Single changes to a minibinder against a DUF4258 protein

The target was a DUF4258 domain-containing protein from Puniceispirillum, or possibly one domain of it.

Target sequence: MTKPTALTPARATKMVWKLAANDLTTWIQRVHFKEQLAKRNLIVADVRYLLKFGYVYDDAEKSSQDGFWKYKVEGKTPNSHNRSLVVVIVPDFDTKMIKFITIFWKDEYPMRNPSGMLE

Starting design, an 88-residue minibinder: SLEEELVRRLEEAARGGRPLSEADKELFEEYKRELRELFAAAFGGAEHSLDSAIDPYRALSPEDFLEALKRFIEYVRERARERAEEQQ

Every structure and every change in binding described here was predicted by computation, and none was measured.

The first step was S52D. Predicted engagement of the target by this variant waned sharply relative to the starting design, which remained the incumbent. Ser52, in the binder's third helix, had rested against target Lys76 and formed a hydrogen bond to its backbone. With aspartate there, the binder could not be placed reliably on the target. A negative charge near a lysine might look attractive, but the serine's bonding partner had been the main chain. The site probably needed a small hydroxyl in a particular position, which a larger, charged carboxylate could not supply.

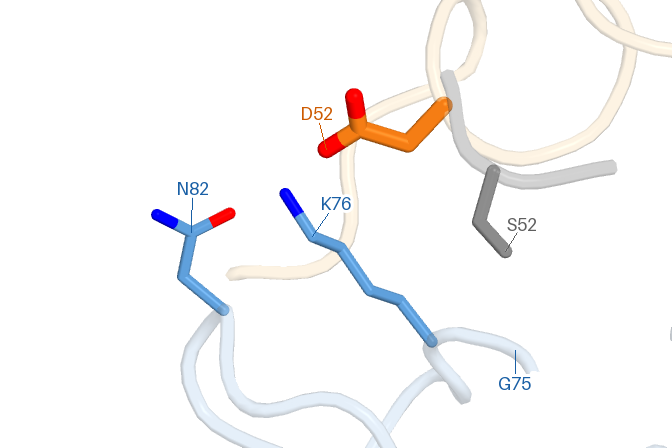
The S52D site, with the old side chain in gray, the new one in orange, and target Gly75, Lys76 and Asn82 in blue. Only one of the repeated predictions is pictured each time, with dashes for its possible hydrogen bonds; the text goes by what most predictions agree on, which may be fewer bonds.

Where A46E was made, the binder's predicted affinity slipped. Ala46, in the loop before the third helix, had lain against target Pro78, whereas Glu46 found no lasting partner and the binder shifted. Binder His48 gained contact with target Pro78, and binder Ser49 and Ser52 formed main-chain hydrogen bonds with target Pro78 and Thr77, respectively. However, His48 stopped packing against target Asn82, and Ser49 against target Lys76 and Thr77. A methyl group probably suited the nonpolar proline ring better than a carboxylate did, and the new hydrogen bonds did not make up the difference.

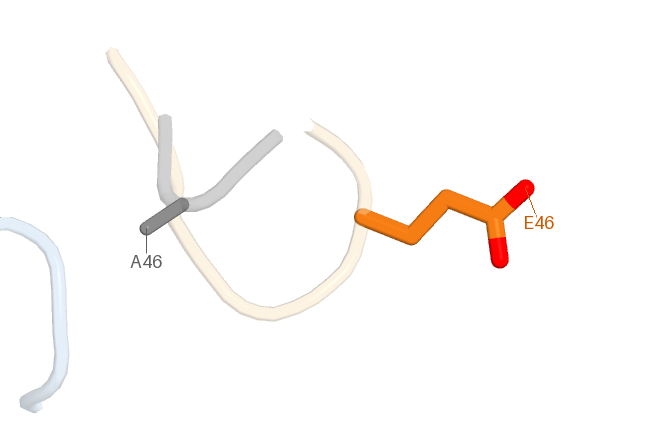
The A46E site, with the old binder laid onto the new pose and no target residue near enough to be drawn.

Set against the incumbent, H48L was predicted to underperform. His48, in the binder's third helix, had touched His81 and Asn82 in a target loop and made a hydrogen bond to the Asn82 backbone. Leu48 held no consistent contact with the target, and neighboring Ser49 lost touch with target Thr77. Leucine has no side-chain donor or acceptor, so it was probably a poor partner for this polar stretch of loop.

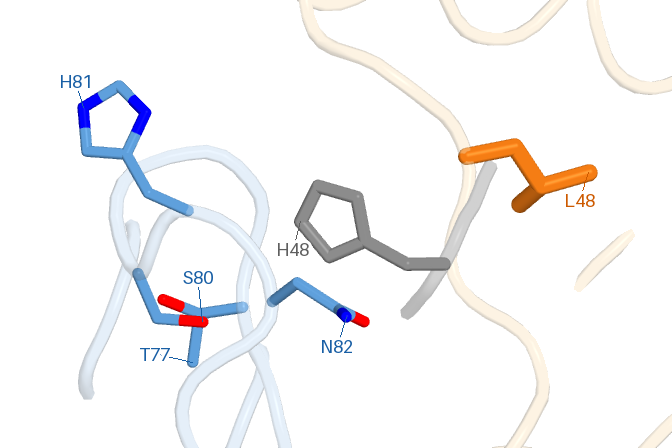
The H48L site beside target Thr77, Ser80, His81 and Asn82.

The A53R variant was modelled as a much worse binder of the target than the incumbent. Ala53, also in the binder's third helix, had sat against target Phe53 while its backbone formed a hydrogen bond to target Tyr55. The arginine variant gave no trustworthy arrangement of the complex. A backbone hydrogen bond requires close approach, and a long, charged side chain plausibly could not be accommodated at that distance.

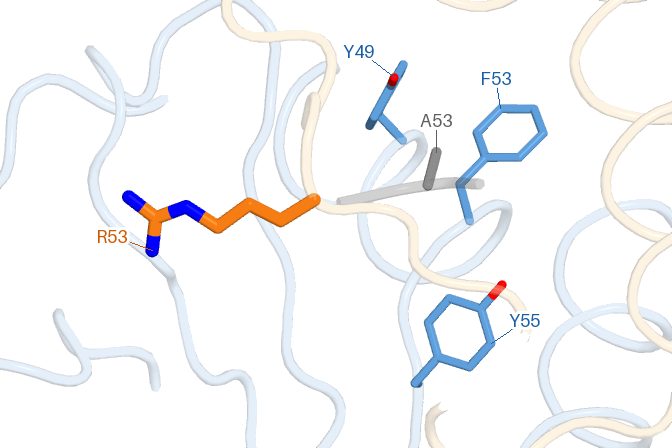
A53R laid onto the earlier design's pose, with target Tyr49, Phe53 and Tyr55.

For the R71A variant, binding was expected to be far weaker than the incumbent's. Arg71, in the binder's fourth helix, had lain against target Trp17 and Phe53 and donated a hydrogen bond to the backbone of target Lys52. After the change, no dependable binding position emerged. Arginine can lay its chain and flat guanidinium group against aromatic rings while also bonding to a carbonyl, and shortening it to alanine presumably removed both functions.

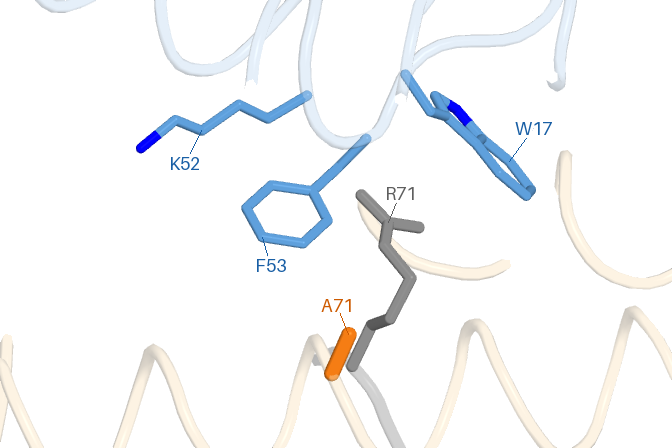
R71A laid onto the earlier design's pose, with target Trp17, Lys52 and Phe53.

With Y75W, modelled engagement of the target waned. Tyr75, further along the binder's fourth helix, had nestled against Tyr49 and Phe53, two aromatic residues on a target helix. The placement of the tryptophan variant was too uncertain for new contacts to be assigned. Aromatic character alone was evidently insufficient, perhaps because the wider indole fitted these rings less well than tyrosine had.

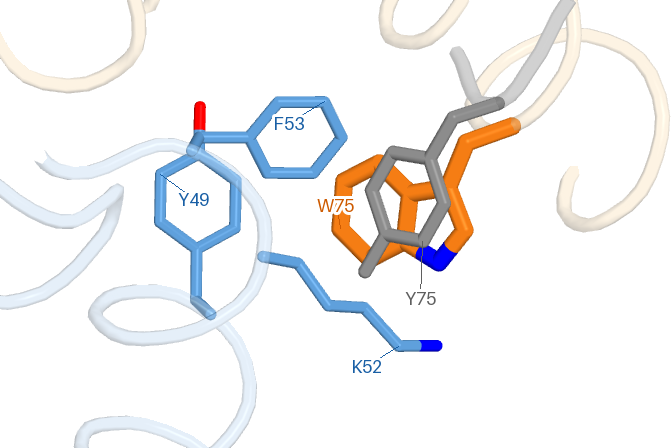
The Y75W site beside target Tyr49, Lys52 and Phe53.

When Y75R was made instead, the computed affinity fell steeply. The binder again had no well-defined position, so nothing could be seen to replace the tyrosine's contacts with target Tyr49 and Phe53. Although arginine can stack on aromatic rings, it brought charge and flexibility to a site previously filled by a rigid, neutral group. The two changes together suggested that both the shape and the chemistry of tyrosine mattered.

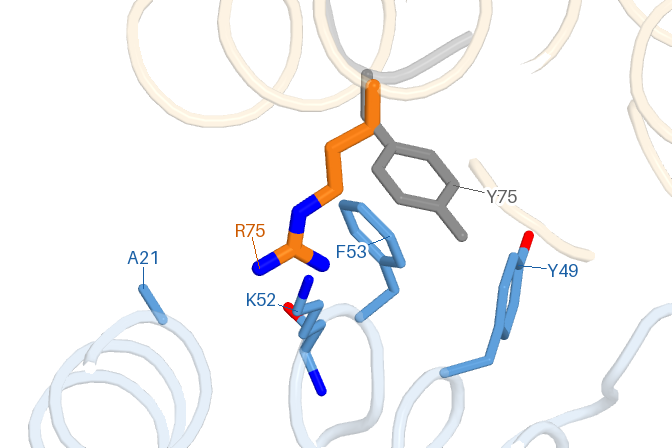
Y75R laid onto the earlier design's pose, with target Ala21, Tyr49, Lys52 and Phe53.

The next change, A53Y, was predicted to underperform the incumbent by a wide margin. Alanine's close fit against target Phe53 and its backbone bond to target Tyr55 gave way to a complex that could not be modelled with confidence. An aromatic side chain might have seemed a natural match for those residues. Since neutral tyrosine fared as badly as charged arginine, however, bulk was the likelier problem.

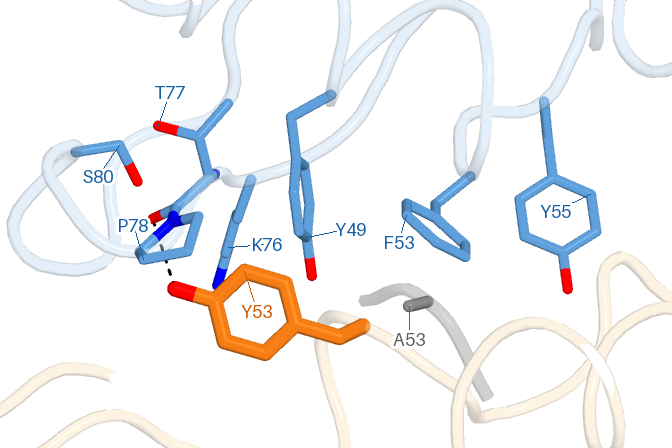
The A53Y site beside target Tyr49, Phe53, Tyr55 and the loop residues Lys76, Thr77, Pro78 and Ser80.

Toward this target, the H48F variant was predicted to be a worse binder than the incumbent. Whereas histidine had met target His81 and Asn82, Phe48 settled against target Tyr49, Lys76, Thr77 and Pro78, and the binder moved. Binder Ser49 lost its contacts with target Lys76 and Thr77, and binder Ser52 lost its hydrogen bond to the Lys76 backbone. Like leucine, phenylalanine could not reproduce histidine's hydrogen bond, and its new nonpolar contacts appeared to come at the expense of its neighbors.

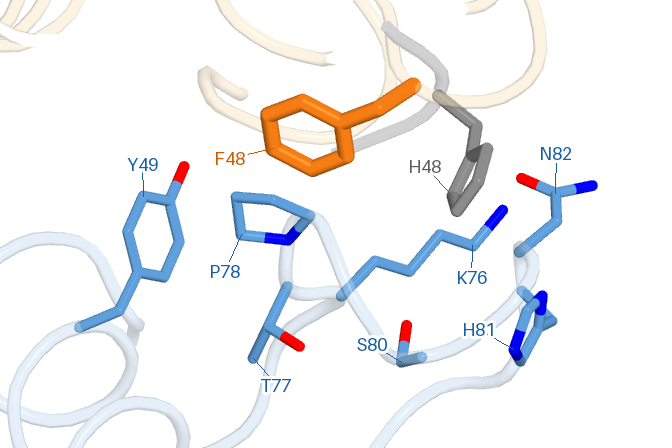
The H48F site beside target Tyr49, Lys76, Thr77, Pro78, His81 and Asn82.

For R71L, the expectation was much weaker binding than the incumbent's. Leucine offered more nonpolar surface than alanine for target Trp17 and Phe53, yet this variant also lacked a credible bound position. It had neither arginine's reach nor a donor for the backbone of target Lys52, which suggested that hydrophobic bulk alone could not serve here.

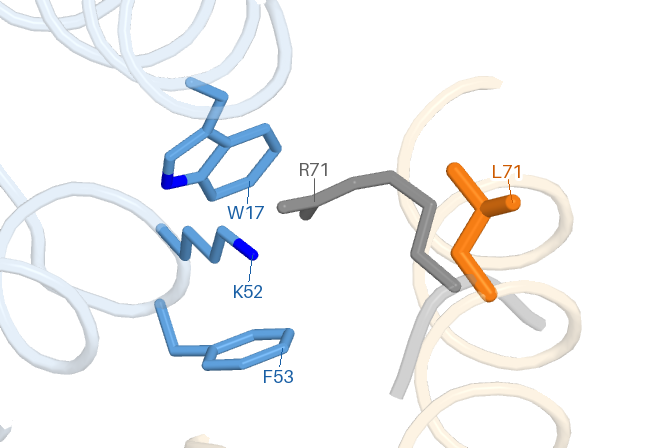
R71L laid onto the earlier design's pose, with target Trp17, Lys52 and Phe53.

Predicted engagement of the target by the A53M variant declined. Met53 reached target Tyr49 and Lys76, but it retained neither alanine's contact with target Phe53 nor the backbone bond to target Tyr55. The loss was milder than with arginine or tyrosine, possibly because a slender, uncharged chain could bend away from the tight spot.

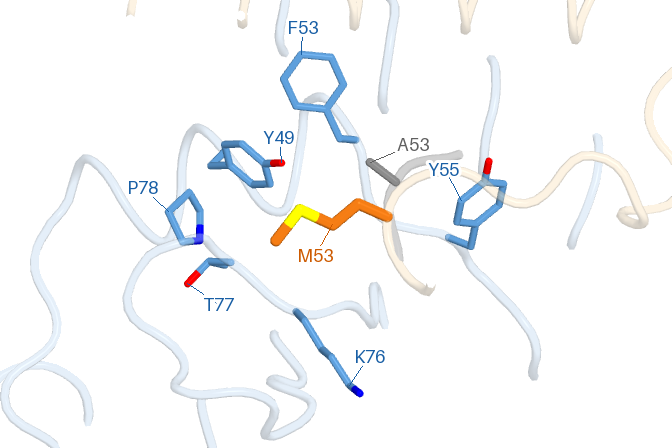
The A53M site beside target Tyr49, Phe53, Tyr55, Lys76, Thr77 and Pro78.

Where R71K was made, the binder's modelled affinity dropped heavily. Lysine kept the positive charge and much of the length, but the variant found no convincing position to replace the one in which arginine had met target Trp17, Lys52 and Phe53. Charge was therefore not enough. With alanine, leucine and lysine all faring poorly, the planar guanidinium group seemed the most likely requirement.

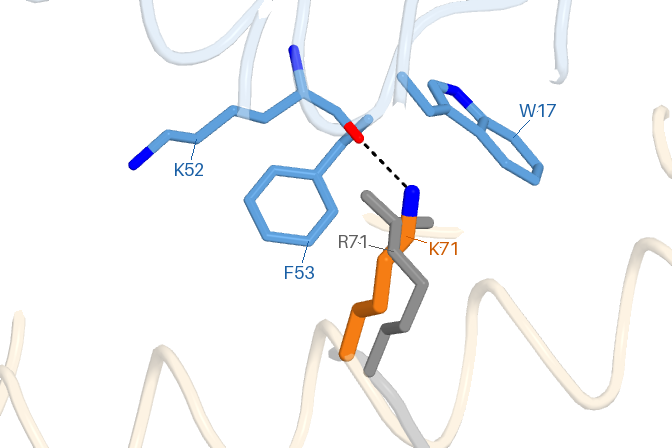
The R71K site beside target Trp17, Lys52 and Phe53.

Compared with the incumbent, A53L was computed to fall far short. The leucine variant could not be placed with any assurance, leaving no clear counterpart to alanine's contacts with target Phe53 and Tyr55. Leucine is similar to methionine in size, but its branch may have made it harder to turn aside. Every larger residue tried here had lost ground, consistent with a site that had room for little more than a methyl group.

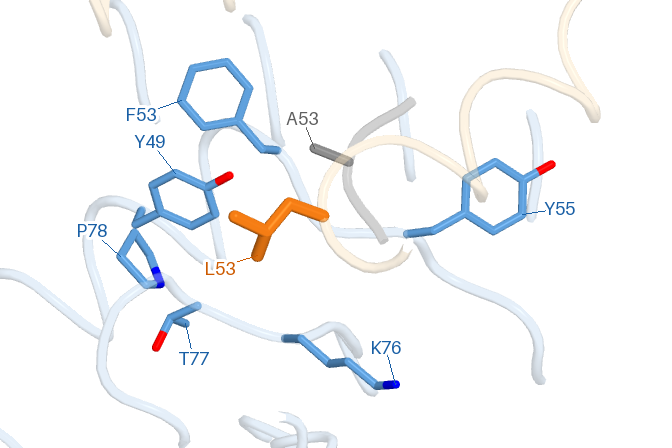
The A53L site beside target Tyr49, Phe53, Tyr55, Lys76, Thr77 and Pro78.

The S49A variant was modelled as a better binder of the target than the incumbent, and took its place. Ser49, in the binder's third helix, had touched target Lys76, Thr77 and Pro78 without forming a hydrogen bond. Ala49 kept Thr77 and Pro78, gave up Lys76, and now lay against target Tyr49, to which its backbone formed a hydrogen bond. Binder His48 picked up contact with target Lys76, while binder Leu60 parted from target Ala10 and binder Arg71 from target Phe53. Removing an underused hydroxyl may have let the helix seat more snugly, and alanine's preference for helices may also have helped.

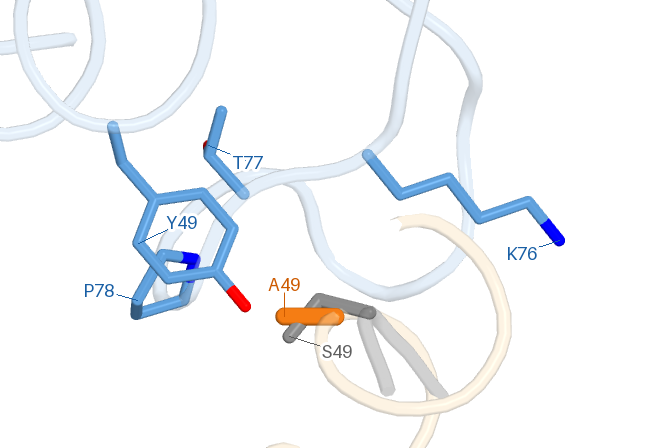
The S49A site beside target Tyr49, Lys76, Thr77 and Pro78.

For S52T, made on the new S49A incumbent, binding was expected to be weaker. Thr52 still touched target Lys76 but lacked serine's hydrogen bond to its backbone, and the bond from binder Ala49 to target Tyr49 disappeared too. Threonine retains a hydroxyl, so its extra methyl group probably prevented the proper alignment. The incumbent kept its serine.

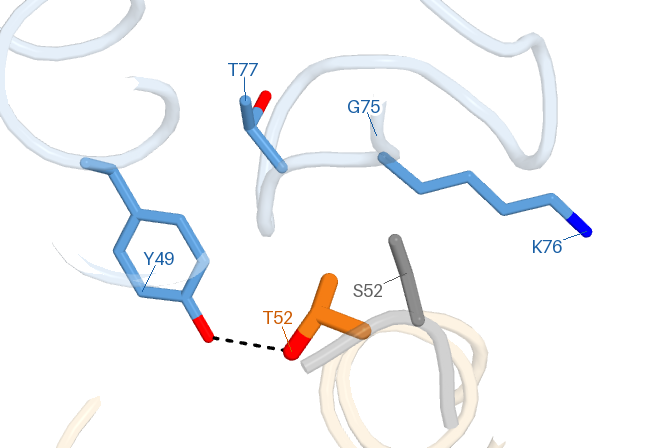
The S52T site beside target Tyr49, Gly75, Lys76 and Thr77.

With F72M, predicted engagement of the target intensified greatly, and S49A+F72M became the incumbent. Phe72, in the binder's fourth helix, had rested on target Phe53, and Met72 did the same. Elsewhere, binder Pro56 came against target Tyr55, and binder Arg58 stopped packing against target Tyr57. These modest differences did not explain so large a gain. One possibility was that flexible methionine adapted to the target's ring better than a second rigid ring could.

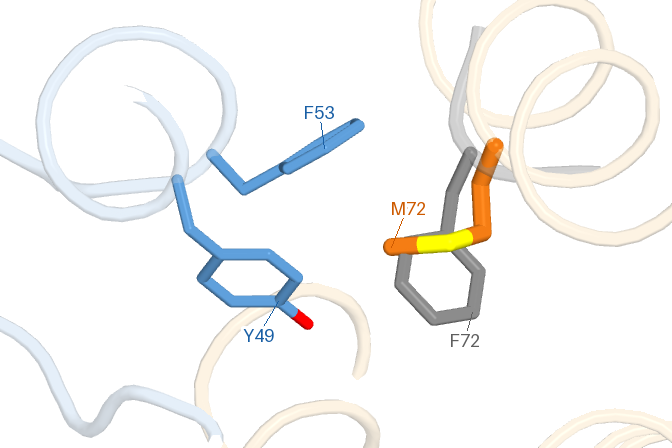
The F72M site beside target Tyr49 and Phe53.

When S52A was made on S49A+F72M, the predicted affinity fell sharply, and the change was not kept. Ala52 still touched target Lys76 but had no hydroxyl to bond to its backbone. Binder Leu60 gained contacts with target Thr13 and Tyr55, while binder Pro56 lost its contact with Tyr55. The same serine-to-alanine exchange had helped at binder position 49, where the hydroxyl had no bonding partner on the target. At position 52 it had one, which probably accounted for the opposite result.

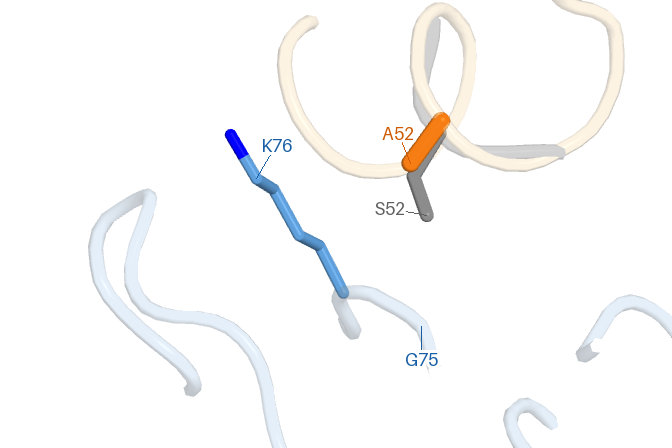
The S52A site beside target Gly75 and Lys76.

The best design overall was S49A+F72M, which had a confidently modelled interface and was predicted to bind far better than the starting design.

Final design: SLEEELVRRLEEAARGGRPLSEADKELFEEYKRELRELFAAAFGGAEHALDSAIDPYRALSPEDFLEALKRMIEYVRERARERAEEQQ

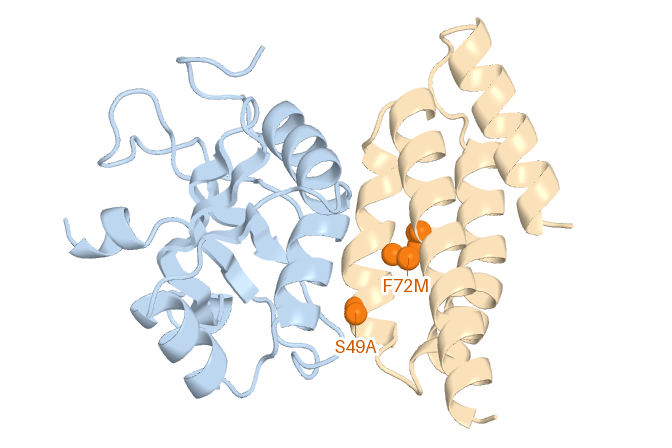
The whole final complex, with the target in pale blue, the binder in pale orange, and the side chains that differ from the start as orange spheres.

The predictions favored a binder that approached the target's aromatic residues Tyr49, Phe53 and Tyr55, and its loop from Lys76 to Asn82, with small side chains. These were alanine at binder position 46 against target Pro78, alanine at 49 against target Tyr49, Thr77 and Pro78, and alanine at 53 against target Phe53. Polar groups were favored where they bonded to the target's main chain. Serine was preferred at 52, for the backbone of target Lys76, and histidine at 48, which in the final design touched target Lys76 and Asn82 and bonded to the Thr77 backbone.

On the fourth helix, the predictions favored methionine at 72 against target Phe53 and tyrosine at 75 against target Tyr49 and Phe53. Arginine was strongly preferred at 71 in the starting design, although it was not among the final interface contacts, so its later role was uncertain. Other binder residues contributed but were never varied: Phe39 and the Leu50 backbone met target Tyr49, Pro56 met target Tyr55, Ala68 met target Trp17, and Asp64 formed a salt bridge with target Lys14.

The predictions argued against acidic residues at binder positions 46 and 52, nonpolar replacements at 48, larger side chains at 53, and tryptophan or arginine at 75. Even conservative exchanges, such as threonine for Ser52 or lysine for Arg71, were disfavored where a side chain made a precisely placed hydrogen bond to the target's backbone.